Student: The target is 65-kDa microtubule-associated protein 5 from Mesangiospermae, possibly just one domain: MKELVFKRQNELEEIYRGVHMDVNSDAARQLLINLIESGDVDLSNLLSSMDDEITKAKQEALSRKDILDKVEKWKHASEEEKWLDDYEKVNLI

The starting nanobody, numbered sequentially along its chain, is: QVQLQESGGGTVQPGGSLKLSCSAAPEITSSVQAMGWFRQAPGQEREFVAGIFLKLGKAYYADSVKGRFTISRDNAMNAVYLQMNSVKAEDTAVYYCAAVRPLLAVLEPEQYNYWGQGTQVTVSS

Backbone model:
């Protein structure tokens, strides 16, 4: 059971690193150790909560990647025209 | 739009007791992993006080409040409470209720998704 919790922690930290989210790994690890060693936490519920977070974190990472990809394409495709689109939006008001 | 609302702040004498409450909208409690309390004294950074994992029902505390403060949850009321006992002058601060989705970030205020407006607690003799 403990090994499964720390494997999920490693997976979460990988996802968080991919989206440049700052998470204090030492503090998080110590918190998880304290939860496990307290003896009054249902480890099945802890694993379920971590799996829910993994799912949500992956969805957030995909959404951020989609936004970043659009920004990158905009910067690349309109590098010589970037000012034109902004200018037209201002003038339409 | 206040999604978290604190109550119960006020003035208390050293050694006294005070109970803070935080009510949350149901959509918050269904989307976050933990709720808790942070506090900020003038000229200091916001610091963690206590939290509770909503699904696990497990409380966790800053060392400075262990044994004096108790966090609890009322599932039916979508509320968390902070019972403050044996209060000290250094407990004087604005107390903020907060909620977080990233389970590994429960001690990091920058990662919290929802914040209340704060309630003042003043310990004064």
């Amino acid at each position: 059971m403990k090994e499964l919790v720390f494997k999920r922690q490693n997976e979460l930290e990988e996802i968080y690193r991919g989206v440049h989210m700052d998470v204090n790994s030492d503090a998080a690890r110590q918190l998880l150790i304290n939860l496990i060693e307290s003896g009054d936490v249902d480890l099945s519920n802890l694993l379920s909560s971590m799996d829910d977070e993994i799912t949500k974190a992956k969805q957030e990472a995909l959404s951020r990647k989609d936004i970043l990809d659009k920004v990158e394409k905009w910067k690349h495709a309109s590098e010589e025209e970037k000012w034109l689109d902004d200018y037209e939006k201002v003038n339409l008001i | 739009q206040v999604q978290l609302q604190e109550s119960g702040g006020g003035t208390v004498q050293p050694g006294g007791s005070l109970k803070l409450s935080c009510s949350a909208a149901p959509e918050i409690t269904s989307s976050v992993q933990a709720m808790g309390w942070f506090r900020q004294a003038p000229g200091q950074e916001r610091e963690f006080v206590a939290g509770i994992f909503l699904k696990l029902g497990k409380a966790y505390y800053a060392d400075s409040v262990k044994g004096r403060f108790t966090i609890s949850r009322d599932n039916a009321m979508n509320a968390v409470y902070l019972q403050m006992n044996s209060v000290k002058a250094e407990d004087t601060a604005v107390y903020y209720c907060a909620a977080v989705r990233p389970l590994l970030a429960v001690l990091e205020p920058e990662q919290y998704n929802y914040w209340g407006q704060g309630t003042q607690v003043t310990v004064s003799s």

Tutor: Every structure and binding outcome here is predicted rather than measured.

Student: The first candidate has glutamate in place of the binder's Ser30, tyrosine in place of Ser31 and serine in place of Pro102. Does it hold the target more tightly?

Tutor: The prediction says yes, making it the current lead. All three original residues only graze the target. Now Glu30's backbone hydrogen-bonds to target Lys56, while Ser102 rests against target Tyr16 and hydrogen-bonds to Glu53. Tyr31 finds no lasting partner. The added bonds may help, but no mutation can be credited alone.

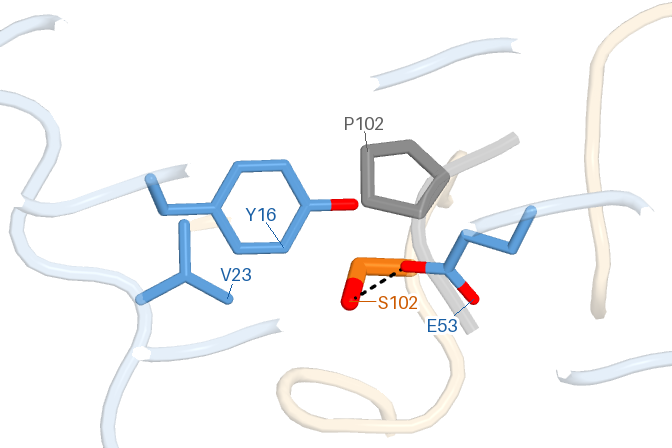
Serine (orange) replaces Pro102 (gray), with target Tyr16, Val23 and Glu53 in blue. Only one of the repeated predictions is pictured each time, with dashes for its possible hydrogen bonds; the text goes by what most predictions agree on, which may be fewer bonds.

Student: Does threonine in place of Gln33, with alanine in place of Leu103, hurt or help?

Tutor: It hurts predicted binding badly, leaving no reliable placement. In the current lead, both residues engage target Ser49 and Glu53, and Leu103 also touches Met50. Shorter side chains may not reach that helix.

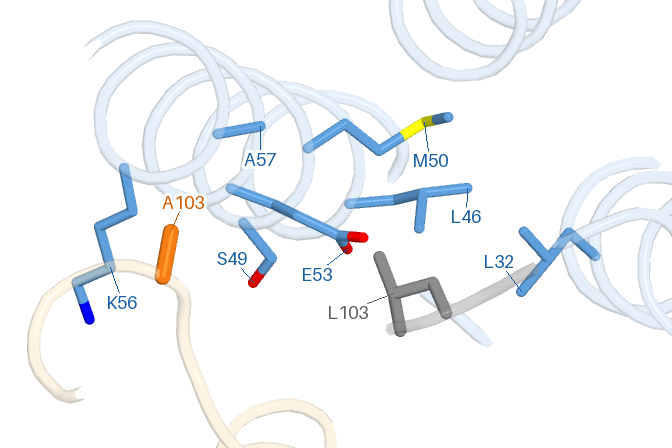
Alanine replaces Leu103, overlaid on the earlier pose, near target Ser49, Met50 and Glu53.

Student: Would you expect lysine in place of Gln33 and isoleucine in place of Ser102 to loosen the hold?

Tutor: No, the modelled hold tightens, and this becomes the current lead. Position 33 trades its hydrogen bonds for a salt bridge to target Asp52, despite the like charge of target Lys56 nearby. Ile102 keeps the Tyr16 contact but loses the bond to Glu53. The binder's Glu30 also forms a salt bridge with Lys56, so better charge pairing may contribute.

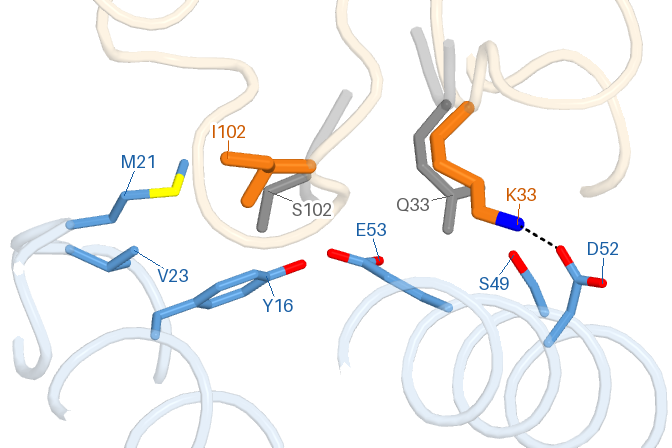
Lysine replaces Gln33 and isoleucine replaces Ser102, near target Tyr16, Asp52 and Glu53.

Student: Do leucine in place of Phe53, proline in place of Ile102 and phenylalanine in place of Leu103 make the binder less effective?

Tutor: Yes, far less in the prediction, with no trustworthy arrangement. Phe53 normally covers target Leu31 and Leu35, Ile102 meets Tyr16, and Leu103's backbone bonds to Glu53. Any of these could be disturbed.

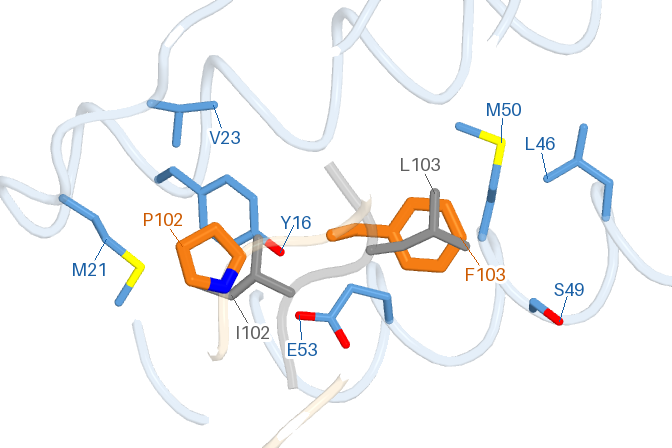
Phenylalanine replaces Leu103 and proline replaces Ile102, near target Tyr16, Met50 and Glu53.

Student: With lysine in place of Arg101 and phenylalanine in place of Leu107, is the grip tighter?

Tutor: Seemingly not; the predicted grip loosens greatly. Lys101 only brushes target Glu53, as arginine does. Phe107 reaches target Ala27, Ala28 and Leu31, where leucine has no lasting contact, but Glu30 loses its salt bridge to target Lys56. Added hydrophobic contact need not mean improvement.

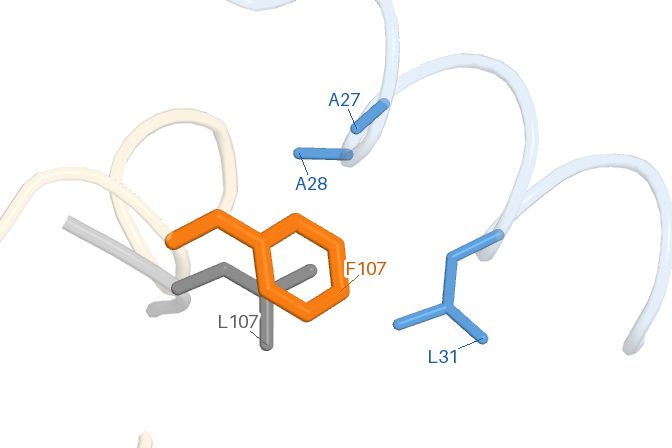
Phenylalanine replaces Leu107 beside target Ala27, Ala28 and Leu31.

Student: Does valine in place of Leu103, with threonine in place of Leu104, help or hurt?

Tutor: It hurts severely in the model, and the binder's position becomes uncertain. Leu104 ordinarily nestles among target Gln9, Leu12, Ala28 and Leu32. Small, polar threonine probably suits that largely oily patch poorly, though valine may share the blame.

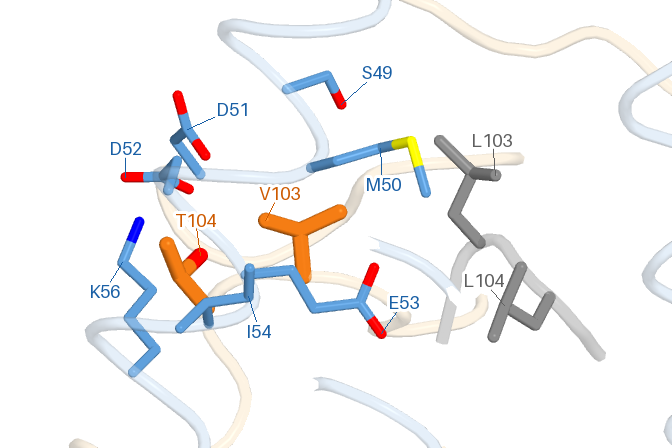
Threonine replaces Leu104 and valine replaces Leu103, overlaid on the earlier pose, near target Met50 and Glu53.

Student: Would glutamine in place of Tyr31 loosen the hold?

Tutor: Yes, it is predicted to loosen. In the current lead, Tyr31 lies against target Lys56, whereas glutamine makes no stable contact. Glu30's salt bridge goes too, although Lys33 gains a bond to target Ser49's backbone. The ring may steady the lysine for pairing with Glu30.

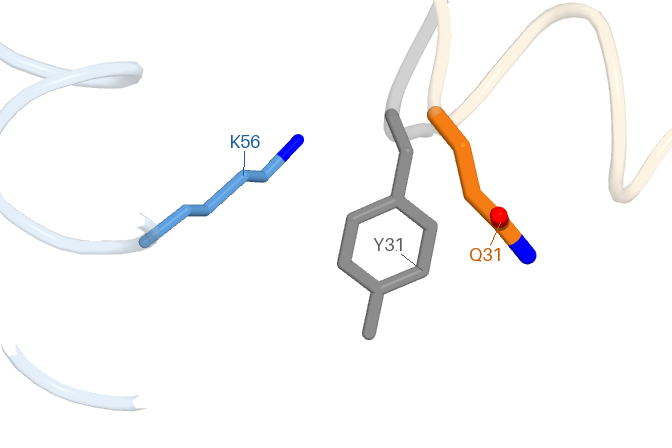
Glutamine replaces Tyr31 near target Lys56.

Student: Is the binder less effective with leucine in place of Tyr31 and alanine in place of both Leu56 and Leu104?

Tutor: Yes, much less by prediction, and no convincing complex emerges. The binder's Leu56 normally sits against target Val41, Asn45 and Leu46. Trimming it and Leu104 plausibly leaves gaps in both hydrophobic patches, while the ring beside target Lys56 also disappears.

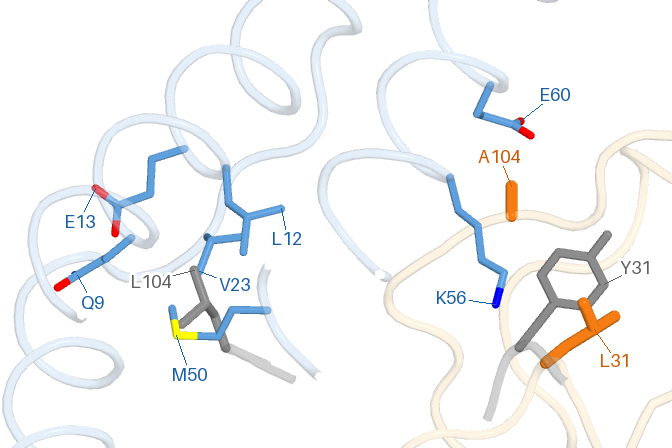
Alanine replaces Leu104 and leucine replaces Tyr31, overlaid on the earlier pose, near target Leu12 and Lys56.

Student: Does glutamine in place of Tyr31 hold more tightly when joined by leucine in place of Val106?

Tutor: Seemingly not; the computed grip is weaker than the current lead's. Gln31 only skims target Lys56, and Glu30 again loses its salt bridge. Leu106, although larger, makes less contact with target Leu31 than valine does.

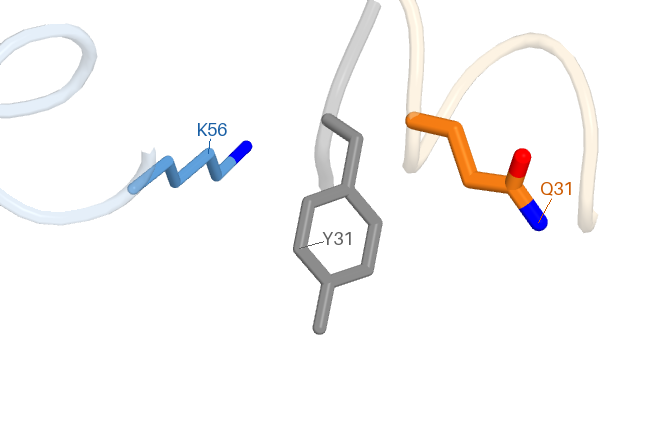
Glutamine replaces Tyr31, shown with target Lys56.

Student: Does tyrosine in place of Val106 hurt or help?

Tutor: It hurts the prediction sharply, with no dependable binding position. Compact valine fits against target Leu31, and a bulky ring may crowd that helix.

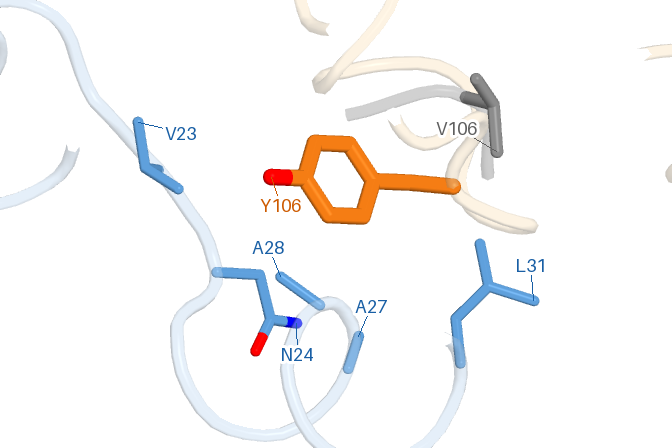
Tyrosine replaces Val106 near target Ala27, Ala28 and Leu31.

Student: Would serine in place of Phe53 and isoleucine in place of Leu104 loosen the hold?

Tutor: Yes, the modelled hold loosens drastically, leaving the placement unresolved. Serine offers little to cover target Leu31 and Leu35, and isoleucine branches differently from the leucine beside target Leu32. Either could be responsible.

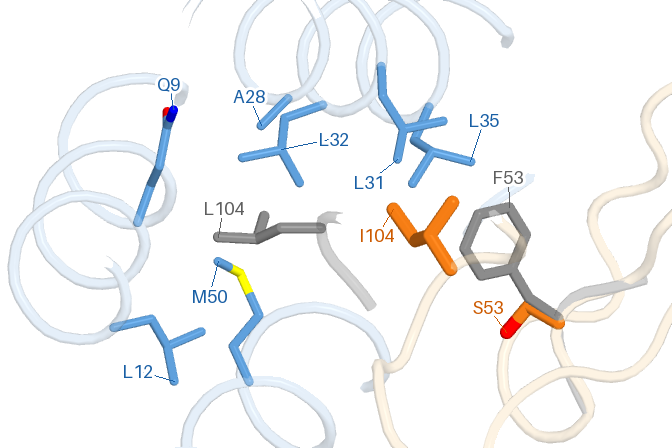
Isoleucine replaces Leu104 and serine replaces Phe53, overlaid on the earlier pose, near target Leu31, Leu32 and Leu35.

Student: Does asparagine in place of both Arg101 and Ile102, plus phenylalanine in place of Leu103, reduce effectiveness?

Tutor: Yes, predicted binding falls steeply, without a credible arrangement. Arg101 contributes little contact, but this rewrites the CDR3 stretch facing target Tyr16 and Glu53, possibly changing the loop's shape.

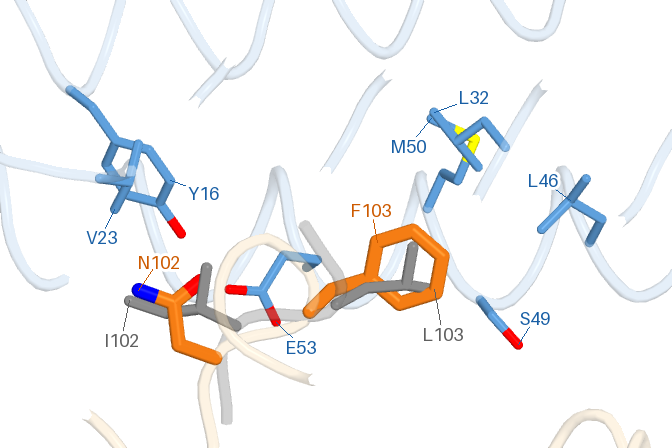
Phenylalanine replaces Leu103 and asparagine replaces Ile102, near target Tyr16, Met50 and Glu53.

Student: With only phenylalanine in place of Leu103, is the grip tighter?

Tutor: Seemingly not; it is predicted to be far looser. The ring touches target Leu46, Ser49, Met50 and Glu53, but the backbone bond to Glu53 is gone, and Glu30 and Tyr31 no longer press against target Lys56. The extra bulk may shift the binder. This mutation could also account for both earlier losses that include it.

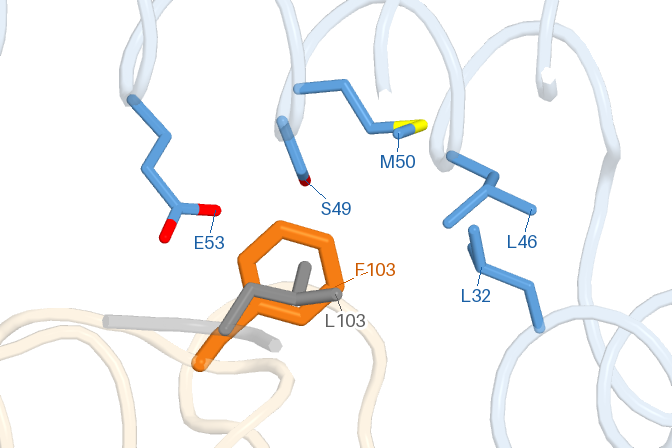
Phenylalanine replaces Leu103 among target Leu46, Ser49, Met50 and Glu53.

Student: Does methionine in place of Phe53 hurt or help?

Tutor: It helps predicted binding and becomes the current lead. Methionine covers the same target residues, Leu31 and Leu35, while Lys33 now also nestles against target Asp52. A flexible hydrophobic chain may settle better than a rigid ring, though such similar contacts explain little.

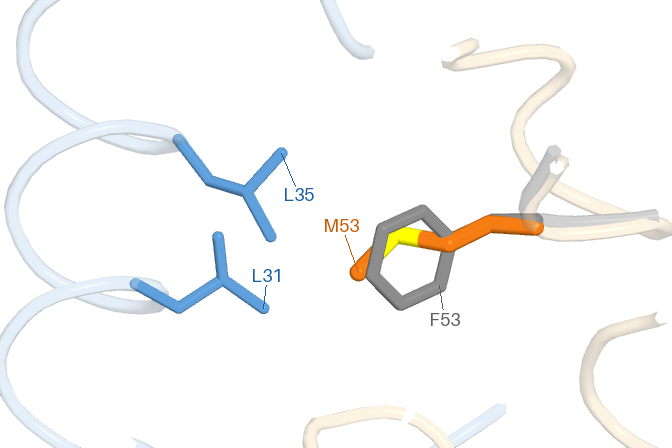
Methionine replaces Phe53 against target Leu31 and Leu35.

Student: Would tryptophan in place of Glu30, lysine in place of Tyr31 and phenylalanine in place of Leu107 loosen the hold?

Tutor: Yes, greatly, according to a prediction that cannot place the binder reliably. Target Lys56 loses its acidic partner and may face a like charge instead of tyrosine. Leu107 only grazes target Leu31, and its replacement's role is unclear.

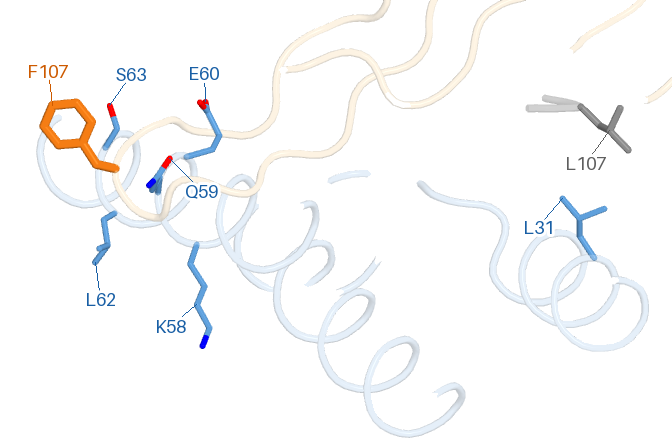
Phenylalanine replaces Leu107, overlaid on the earlier pose, with target Leu31, Lys58 and Gln59 shown.

Student: Does arginine in place of Lys55 make the binder less effective?

Tutor: Yes, much less in the model, with no well-defined complex. Lys55 hydrogen-bonds to target Ser48 in the current lead. Arginine keeps the charge, so its broader tip may be the problem, but the contacts do not settle that.

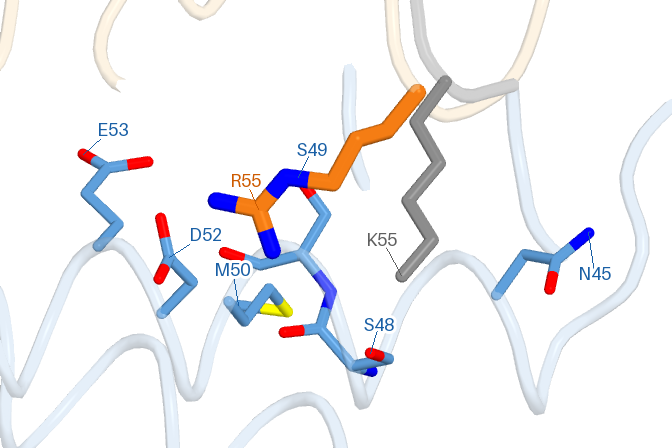
Arginine replaces Lys55, overlaid on the earlier pose, near target Ser48 and Asp52.

Student: Does glycine in place of Ile102 give a tighter grip?

Tutor: Seemingly not; predicted binding drops sharply and the placement is doubtful. Isoleucine and serine both touch target Tyr16 from here. Glycine has no side chain to offer and may make the loop too flexible.

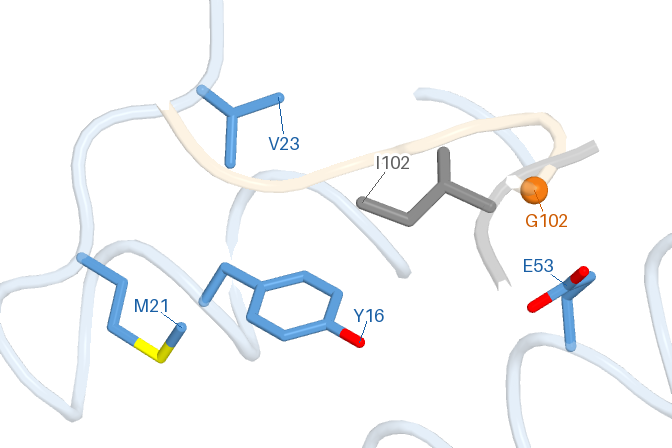
Glycine replaces Ile102 near target Tyr16, Met21 and Val23.

Student: Which design comes out best overall?

Tutor: The Met53 candidate, which also carries Glu30, Tyr31, Lys33 and Ile102. It is predicted to bind far better than the starting nanobody, with a confidently modelled interface: QVQLQESGGGTVQPGGSLKLSCSAAPEITEYVKAMGWFRQAPGQEREFVAGIMLKLGKAYYADSVKGRFTISRDNAMNAVYLQMNSVKAEDTAVYYCAAVRILLAVLEPEQYNYWGQGTQVTVSS

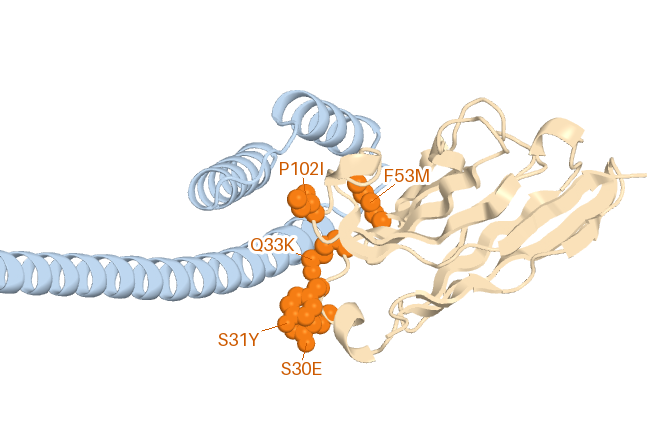
The final complex shows the target in pale blue, the binder in pale orange and side chains changed from the start as orange spheres.

Student: So what does this target want from a binder?

Tutor: The predictions favor well-fitted hydrophobic side chains: the binder's Met53 on target Leu31 and Leu35, Leu56 on Val41 and Leu46, Ile102 on Tyr16, and Leu104 on Ala28, Leu31 and Leu32. Around these, they favor complementary charges, with the binder's Glu30 pairing with target Lys56 beside Tyr31's ring, Lys33 with Asp52, and Lys58 with Asp40. They also favor keeping Lys55 bonded to target Ser48 and Leu103's backbone bonded to Glu53.

They disfavor aromatic bulk at binder positions 103 and 106, glutamine at 31, arginine at 55 and glycine at 102. Shrinking the hydrophobic anchors also looks risky, though that evidence comes from combined mutations.